The binder covers a basic surface of an HMA domain-containing protein from an unclassified member of the Spirochaetota, where a helix lies beside a pair of strands. It is a nanobody (VHH), and both chains are numbered sequentially as shown. All structures and outcomes here are computed, not measured in a laboratory.

Target: MGHCSGCDGNCSGESCDTHSHGDCGGCEDITLTIKNFSQEAGRASLKMLSRFTAVKKSRLSGNKLLFKLASPSEITRIKSFLKDKGIQLV

Starting binder: QVQLVESGGGLVQAGGSLRLSCAASRRTDDILLMAWFRQAPGKEREFVAKIFTILDTTTYGDSVKGRFTISRDNAEYLVYLQMDSLKPEDTAVYYCAATPWHTWDFDEGDADYWGQGTQVTVSS

Backbone model:
Amino acid sequence: MGHCSGCDGNCSGESCDTHSHGDCGGCEDITLTIKNFSQEAGRASLKMLSRFTAVKKSRLSGNKLLFKLASPSEITRIKSFLKDKGIQLV
Amino acid sequence: QVQLVESGGGLVQAGGSLRLSCAASRRTDDILLMAWFRQAPGKEREFVAKIFTILDTTTYGDSVKGRFTISRDNAEYLVYLQMDSLKPEDTAVYYCAATPWHTWDFDEGDADYWGQGTQVTVSS
């Protein structure tokens, strides 16, 4: 998994959000799929993500949780937190 | 895709009130931030107010704090801008804006959807 600032050639024009004030120098685009999706689970996931300062933006798209992550090392902690709170990830 | 339609604009005397509405066409679950901007003749577009749909947190531009209130109804299809103690300086076209992203650093460049605007004219 690559970083926006440390991306191996894939950062330019692909996964970085170039219109943001923080611009995506260290950002990575993350997609997680919520198993057995419900609106309640989706909204709860968004609230949980808002607690992580490394998550700069987040949204739902269908059963997918999308977010822009400034500290890629946090992904394991984020996934574990979501799972511990009952969010089923694929 | 979301279509936004503003309504409630018009002519009002200084000191009066107006309530603007912004209706989103569908998929309110996909919209996480809604906002109002305004543009007076010869001026740049100015942030007025925003509301985060999952936290119900609101933020206001300095020029309207204490006079304007942004809110949304229980159905989440409508966002309102209650404008009280109106001044001639509030005369502008008011635009509703929206994005499916939850983000703290929101500006007009982050908006994915825009309405066509509604005119507010405050006479002295």
């Amino acid at each position: 998994m690559g970083h926006c600032s440390g991306c191996d050639g894939n950062c330019s024009g692909e996964s970085c959000d170039t219109h943001s004030h923080g611009d995506c120098g260290g950002c990575e685009d993350i997609t997680l799929t919520i198993k057995n999706f419900s609106q309640e689970a989706g909204r709860a996931s968004l609230k949980m993500l808002s607690r992580f300062t490394a998550v700069k933006k987040s949204r739902l798209s269908g059963n997918k949780l999308l977010f822009k992550l400034a500290s890629p090392s946090e992904i394991t902690r984020i996934k574990s937190f979501l799972k511990d709170k009952g969010i089923q990830l694929v | 895709q979301v279509q936004l339609v503003e309504s409630g604009g018009g002519l009002v005397q200084a000191g009066g009130s107006l309530r603007l509405s912004c209706a989103a066409s569908r998929r309110t679950d996909d919209i996480l931030l809604m906002a109002w901007f305004r543009q007076a003749p010869g001026k740049e577009r100015e942030f007025v107010a925003k509301i985060f749909t999952i936290l119900d947190t609101t933020t206001y531009g300095d020029s309207v704090k204490g006079r304007f209130t942004i809110s949304r109804d229980n159905a989440e299809y409508l966002v309102y801008l209650q404008m009280d103690s109106l001044k001639p300086e509030d005369t502008a076209v008011y635009y509703c804006a929206a994005t499916p992203w939850h983000t703290w650093d929101f500006d007009e460049g982050d908006a994915d959807y825009w309405g066509q605007g509604t005119q507010v004219t405050v006479s002295s």

Initially, the binder's CDR1 and CDR2 meet the target helix at R43 and L46, while CDR3 lies along target K57, S58 and R59. Each step edits the binder from the reference, the best design so far.

## Step 1: D29L/T103V/D110H

Binder T103 rests against target K57, D110 grazes it, and D29 has no steady partner. The predicted outcome for engagement of the target is a large loss. No reliable pose emerges, so the cause cannot be traced.

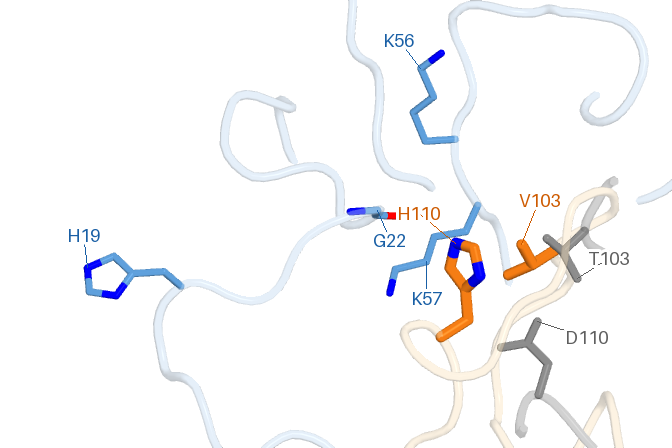
T103V and D110H near target K56 and K57, with old side chains gray, new ones orange and target residues blue. Throughout, dashed lines are the polar contacts of just the one model drawn; the text follows the consensus of the predictions, so the two can differ.

## Step 2: P100D/W101H/H102Q

Binder P100 touches target R59, H102 pairs backbones with S58, and W101 spans K57, S58, R59, L66 and K68. Once these edits are introduced, the modelled interaction weakens sharply. The binder cannot be placed confidently, plausibly because histidine covers less surface than tryptophan.

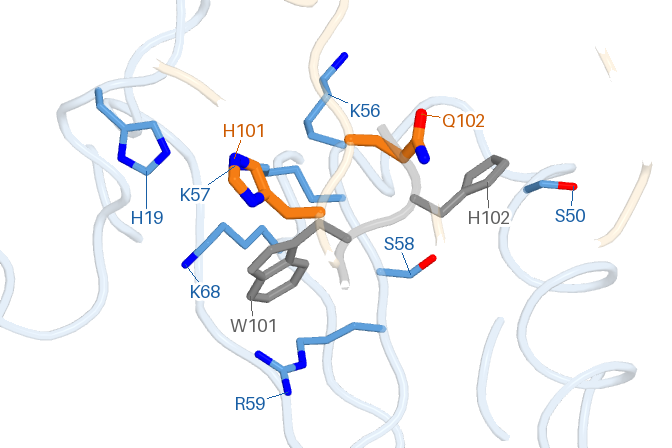
W101H and H102Q laid onto the earlier pose, near target K57, S58 and R59.

## Step 3: D29W/W101L/T103P

Binder W101 and T103 lie on the target strands, while D29 is unengaged. Following these edits, predicted binding is severely impaired. The pose is again uncertain. Leucine lacks the broad ring, and proline may distort the loop.

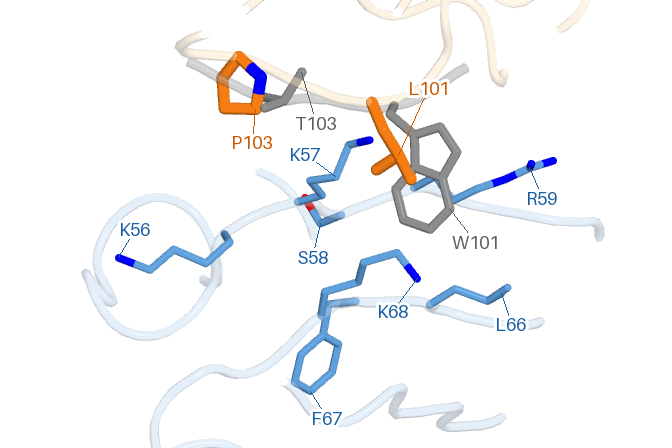
W101L and T103P laid onto the earlier pose, near target K57, R59 and L66.

## Step 4: P100I/T103I/D107G/D110M

Binder P100 meets target R59, T103 and marginally D110 meet K57, and D107 is free. The combination is likely detrimental to binding. The isoleucines keep the old partners, and in a shifted pose M110 reaches target H21 and G22 while binder D105 hydrogen-bonds to H21. These additions apparently do not compensate for removing acids near a basic surface.

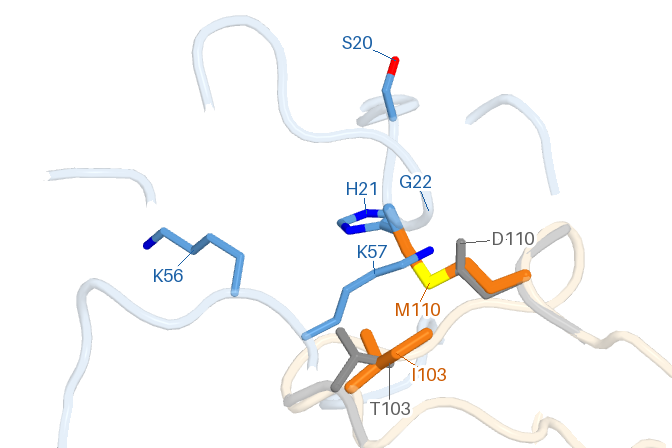
D110M and T103I near target H21, G22 and K57, with the old binder laid onto the new pose.

## Step 5: W101H/G109Y

Binder W101 reaches across the target strands, whereas G109 makes no lasting contact. The computed outcome is a large loss. No credible pose remains, as after each earlier replacement of W101, which implicates the tryptophan without isolating it.

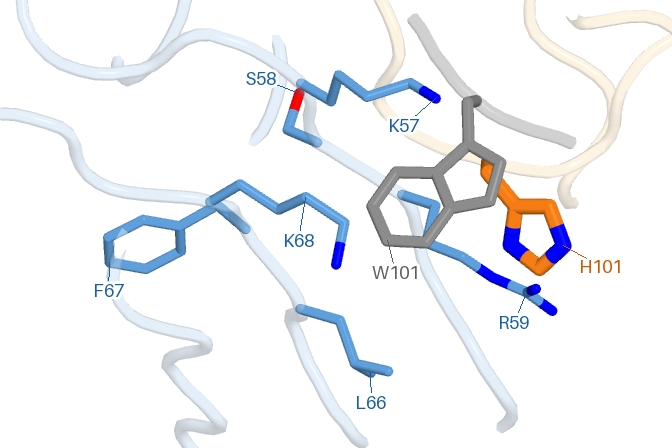
W101H laid onto the earlier pose, near target K57, R59, L66 and K68.

## Step 6: P100E/T103D

Binder P100 and T103 are uncharged neighbours of target R59 and K57. With these edits, the predicted interaction strengthens, and the variant becomes the reference. E100 forms a salt bridge with R59 and D103 with K57, although W101 loses target K68. Charge pairing probably explains the gain, but the edits' shares cannot be separated.

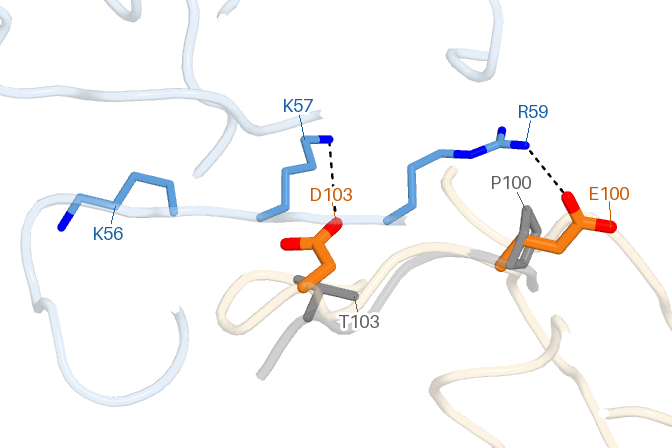
T103D and P100E beside target K56, K57 and R59.

## Step 7: L32F/D103L/D105W

Binder L32 contacts target L46 and R59, D103 pairs with K57, and D105 is unengaged. The complex shows greatly impaired binding in the prediction. Its pose is unresolved. Leucine cannot pair with lysine's charge, and phenylalanine may crowd position 32.

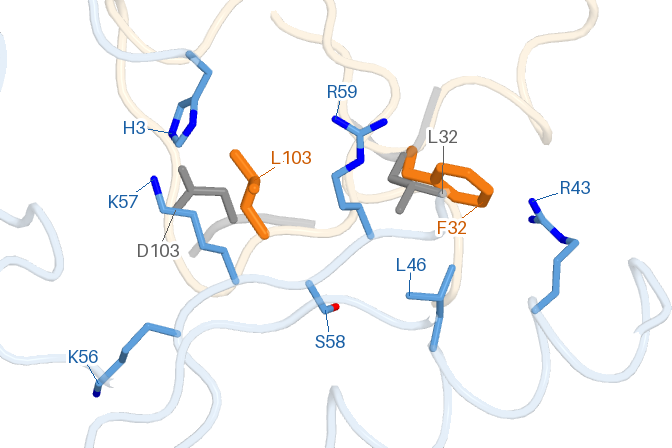
L32F and D103L laid onto the earlier pose, near target L46, K57 and R59.

## Step 8: I54T/L55I/D105T/D107L

Binder I54 now lies against target L46 and K47, and L55 against K47. Neither aspartate has a stable partner. These edits are expected to be strongly detrimental to binding. The pose shifts, with T54 meeting target R43 and L46 and I55 keeping K47. A smaller, more polar residue at 54 may cover the helix poorly, and losing acids may also cost.

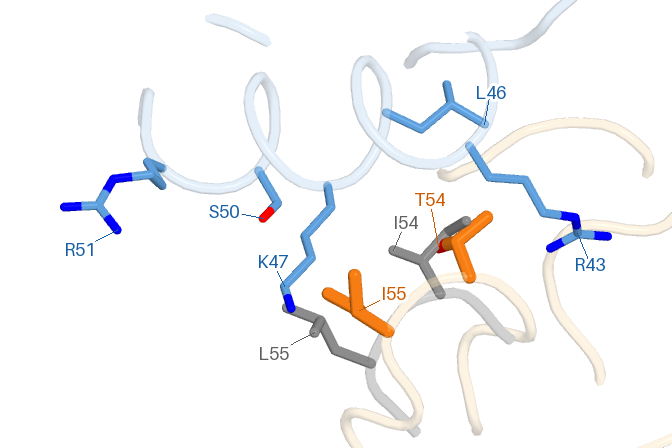
I54T and L55I beside target R43, L46 and K47.

## Step 9: F52D/H102F/W104R

Binder H102 and W104 make backbone hydrogen bonds with target S58 and K56 respectively, while binder F52 has no steady contact. The predicted outcome is an improvement, and all three edits enter the reference. In an adjusted pose, F102 keeps its backbone bond and adds packing against target L46 and S50, while R104 hydrogen-bonds to the S50 backbone. D52 remains unengaged. The gain may come from CDR3 reaching the helix as well as the strand.

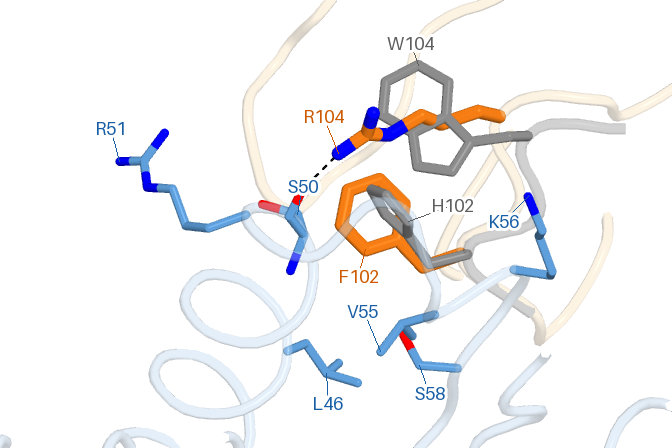
W104R and H102F near target L46, S50, K56 and S58.

## Step 10: D29E/L32Y/D103N/R104N

Binder D29 brushes target R43, L32 contacts L46 and R59, D103 pairs with K57, and R104 bonds to S50. Once they are replaced, the modelled interaction weakens markedly. E29 and Y32 keep the same partners as the pose shifts, but N103 loses the salt bridge, N104 only skims target K56, and F102 leaves L46. The missing polar links are the likeliest cause.

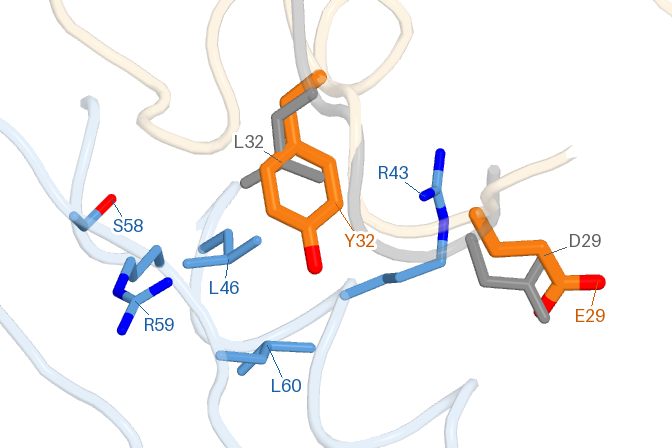
L32Y and D29E near target R43, L46 and R59.

## Step 11: L55M/F102Y/D103S

Binder L55 touches target K47, F102 meets L46, S50 and S58, and D103 pairs with K57. Following these edits, predicted binding is impaired. The pose moves, M55 keeps K47, Y102 loses L46, and S103 touches K57 without charge pairing. Binder D110 takes up a salt bridge with K57, perhaps softening the loss.

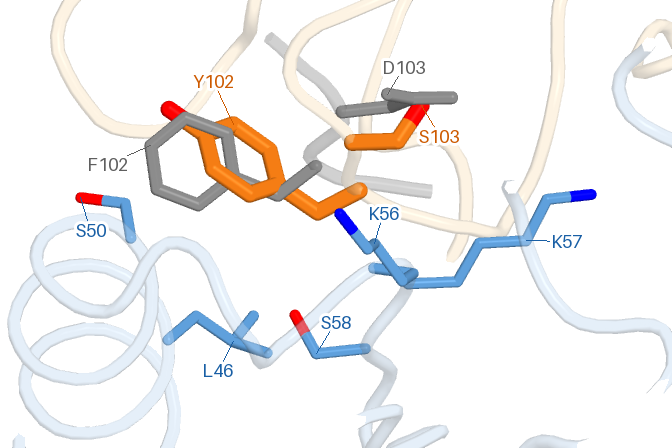
F102Y and D103S near target L46, S50 and K57.

## Step 12: I54R/R104L

Binder I54 sits against target L46 and K47, and R104 bonds to the S50 backbone. The pair is likely very detrimental to binding. No dependable pose results. Arginine at 54 would face positive charges on the helix, and leucine's side chain cannot donate a hydrogen bond.

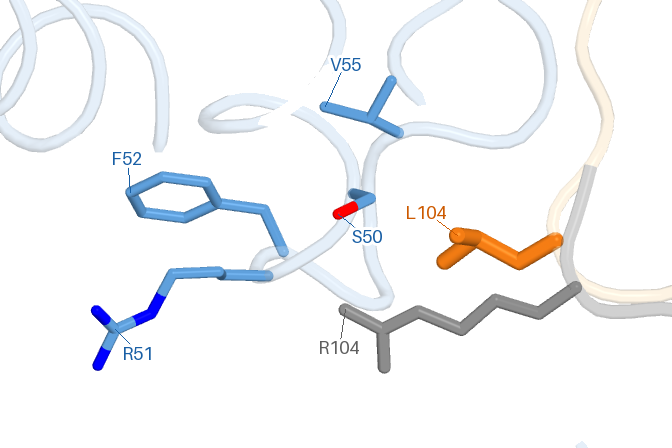
R104L near target S50, R51 and V55.

## Step 13: I54F/L55Q/E100Y/D103E

Binder I54 and L55 meet the target helix around K47, while E100 and D103 pair with R59 and K57. The computed outcome is a large loss. F54, Q55 and E103 preserve the previous contacts, but Y100 only leans on R59, and F102 loses target L46. The vanished R59 salt bridge is a plausible cause.

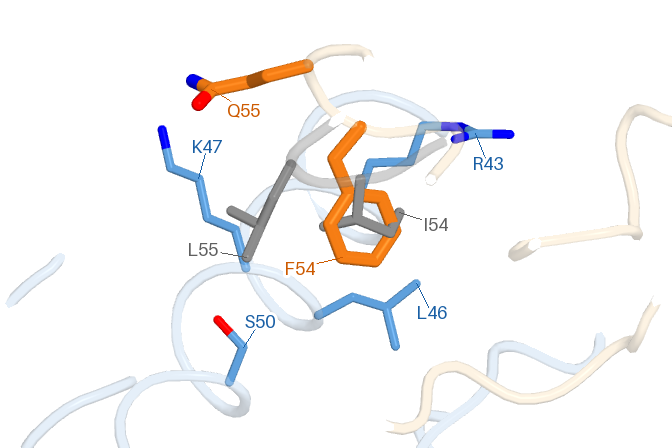
I54F and L55Q beside target R43, L46 and K47.

## Step 14: D29S/I54L/G109K/D112E

Binder I54 contacts target L46 and K47, D29 grazes R43, and G109 and D112 lack steady partners. With these edits, the predicted interaction strengthens, and all four join the reference. L54 additionally reaches target R43, S29 lightly touches Q39 and R43, and K109 and E112 stay free. As the pose shifts, D110 forms a salt bridge with K57 and W101 gains target L66, though F102 loses L46. Leucine may fit the helix better, but the gain could equally reflect the reseated CDR3.

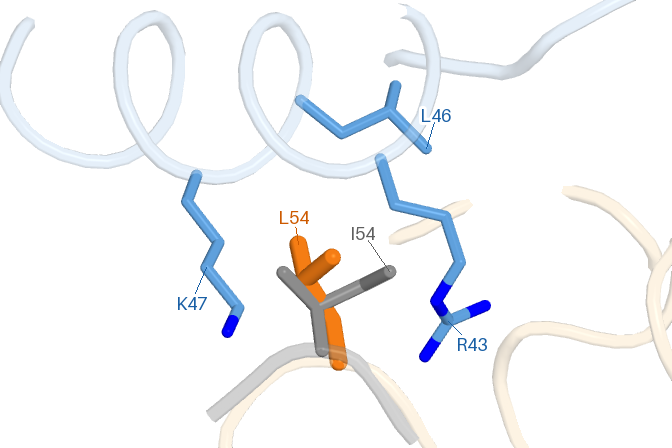
I54L beside target R43, L46 and K47.

## Step 15: T53V/L54G/L55F/D110P

Binder T53 makes a backbone hydrogen bond to target R43, L54 covers the helix, L55 skims it, and D110 pairs with K57. The edited complex shows severely impaired binding in the model. Its pose is indeterminate, probably because glycine removes helix packing and proline removes a charge pair.

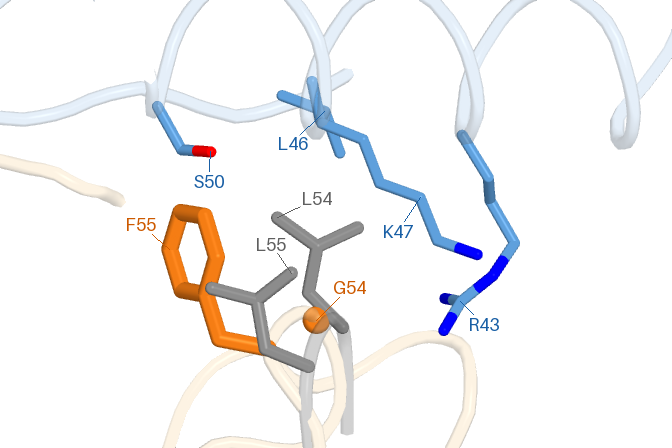
L54G and L55F laid onto the earlier pose, near target R43, L46 and K47.

## Step 16: L54R/D103S/D105W

Binder L54 spans target R43, L46 and K47, D103 pairs with K57, and D105 is free. These edits are expected to be strongly detrimental to binding. In a shifted pose, R54 retains only R43, S103 scarcely reaches K56 and K57, and W105 meets target H21. That new contact apparently cannot offset the lost packing and salt bridge.

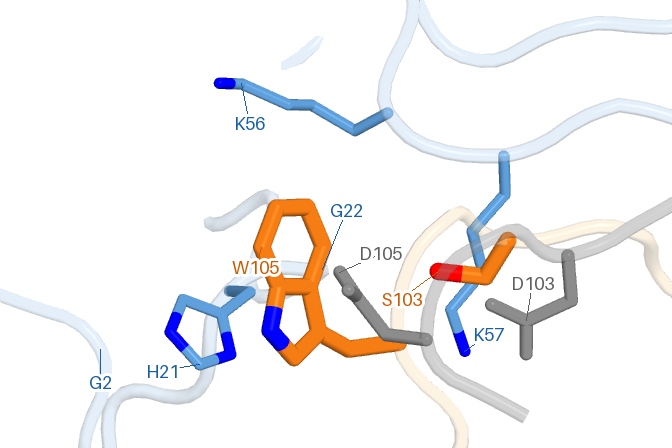
D105W and D103S near target H21, K56 and K57.

## Step 17: T53W/D56G

Binder T53 bonds through its backbone to target R43, and D56 has no steady partner. The predicted outcome is essentially no change, so the reference stands. W53 keeps the bond, presumably because it needs no particular side chain. G56 stays unengaged, and binder L32 loses target R59.

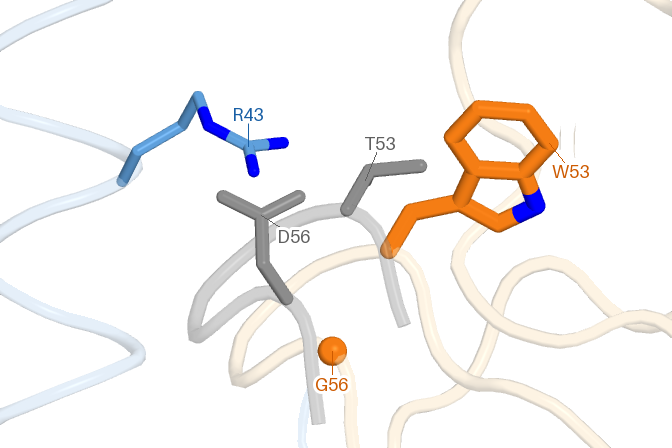
T53W and D56G, with target R43.

## What the target asks of a binder

The best design, from step 14, carries D29S/F52D/I54L/P100E/H102F/T103D/W104R/G109K/D112E and is predicted to bind far better than the start, with a confidently modelled interface.

Final binder: QVQLVESGGGLVQAGGSLRLSCAASRRTSDILLMAWFRQAPGKEREFVAKIDTLLDTTTYGDSVKGRFTISRDNAEYLVYLQMDSLKPEDTAVYYCAATEWFDRDFDEKDAEYWGQGTQVTVSS

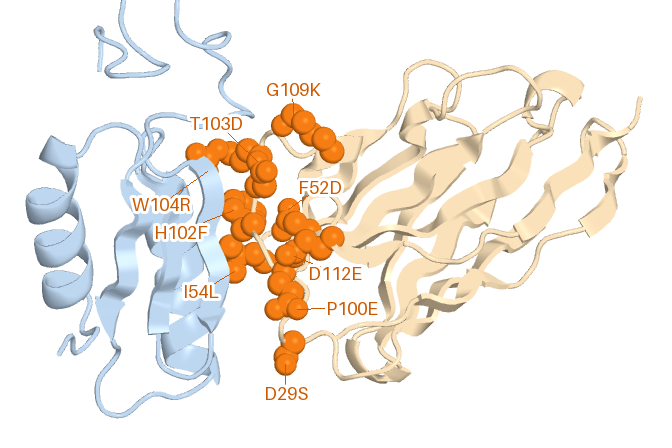
The final complex, with the target pale blue, the binder pale orange and side chains that differ from the start as orange spheres.

Although no edit was tested alone, the predictions favor acids facing the target's basic strand: binder E100 against R59, and D103 and D110 against K57. They favor tryptophan at 101 across the strands, phenylalanine at 102 beside target S50 with its backbone bonded to S58, and arginine at 104 bonding to the backbone of target S50 and V55. Against the helix, they favor leucine at binder positions 32 and 54, while 53 tolerates tryptophan and keeps its backbone bond to target R43.

The predictions argue against shrinking W101, neutralizing the acids that pair with target K57 and R59, and placing arginine or a small residue at binder position 54. Extra contacts around target H21 appear to be no substitute for this core.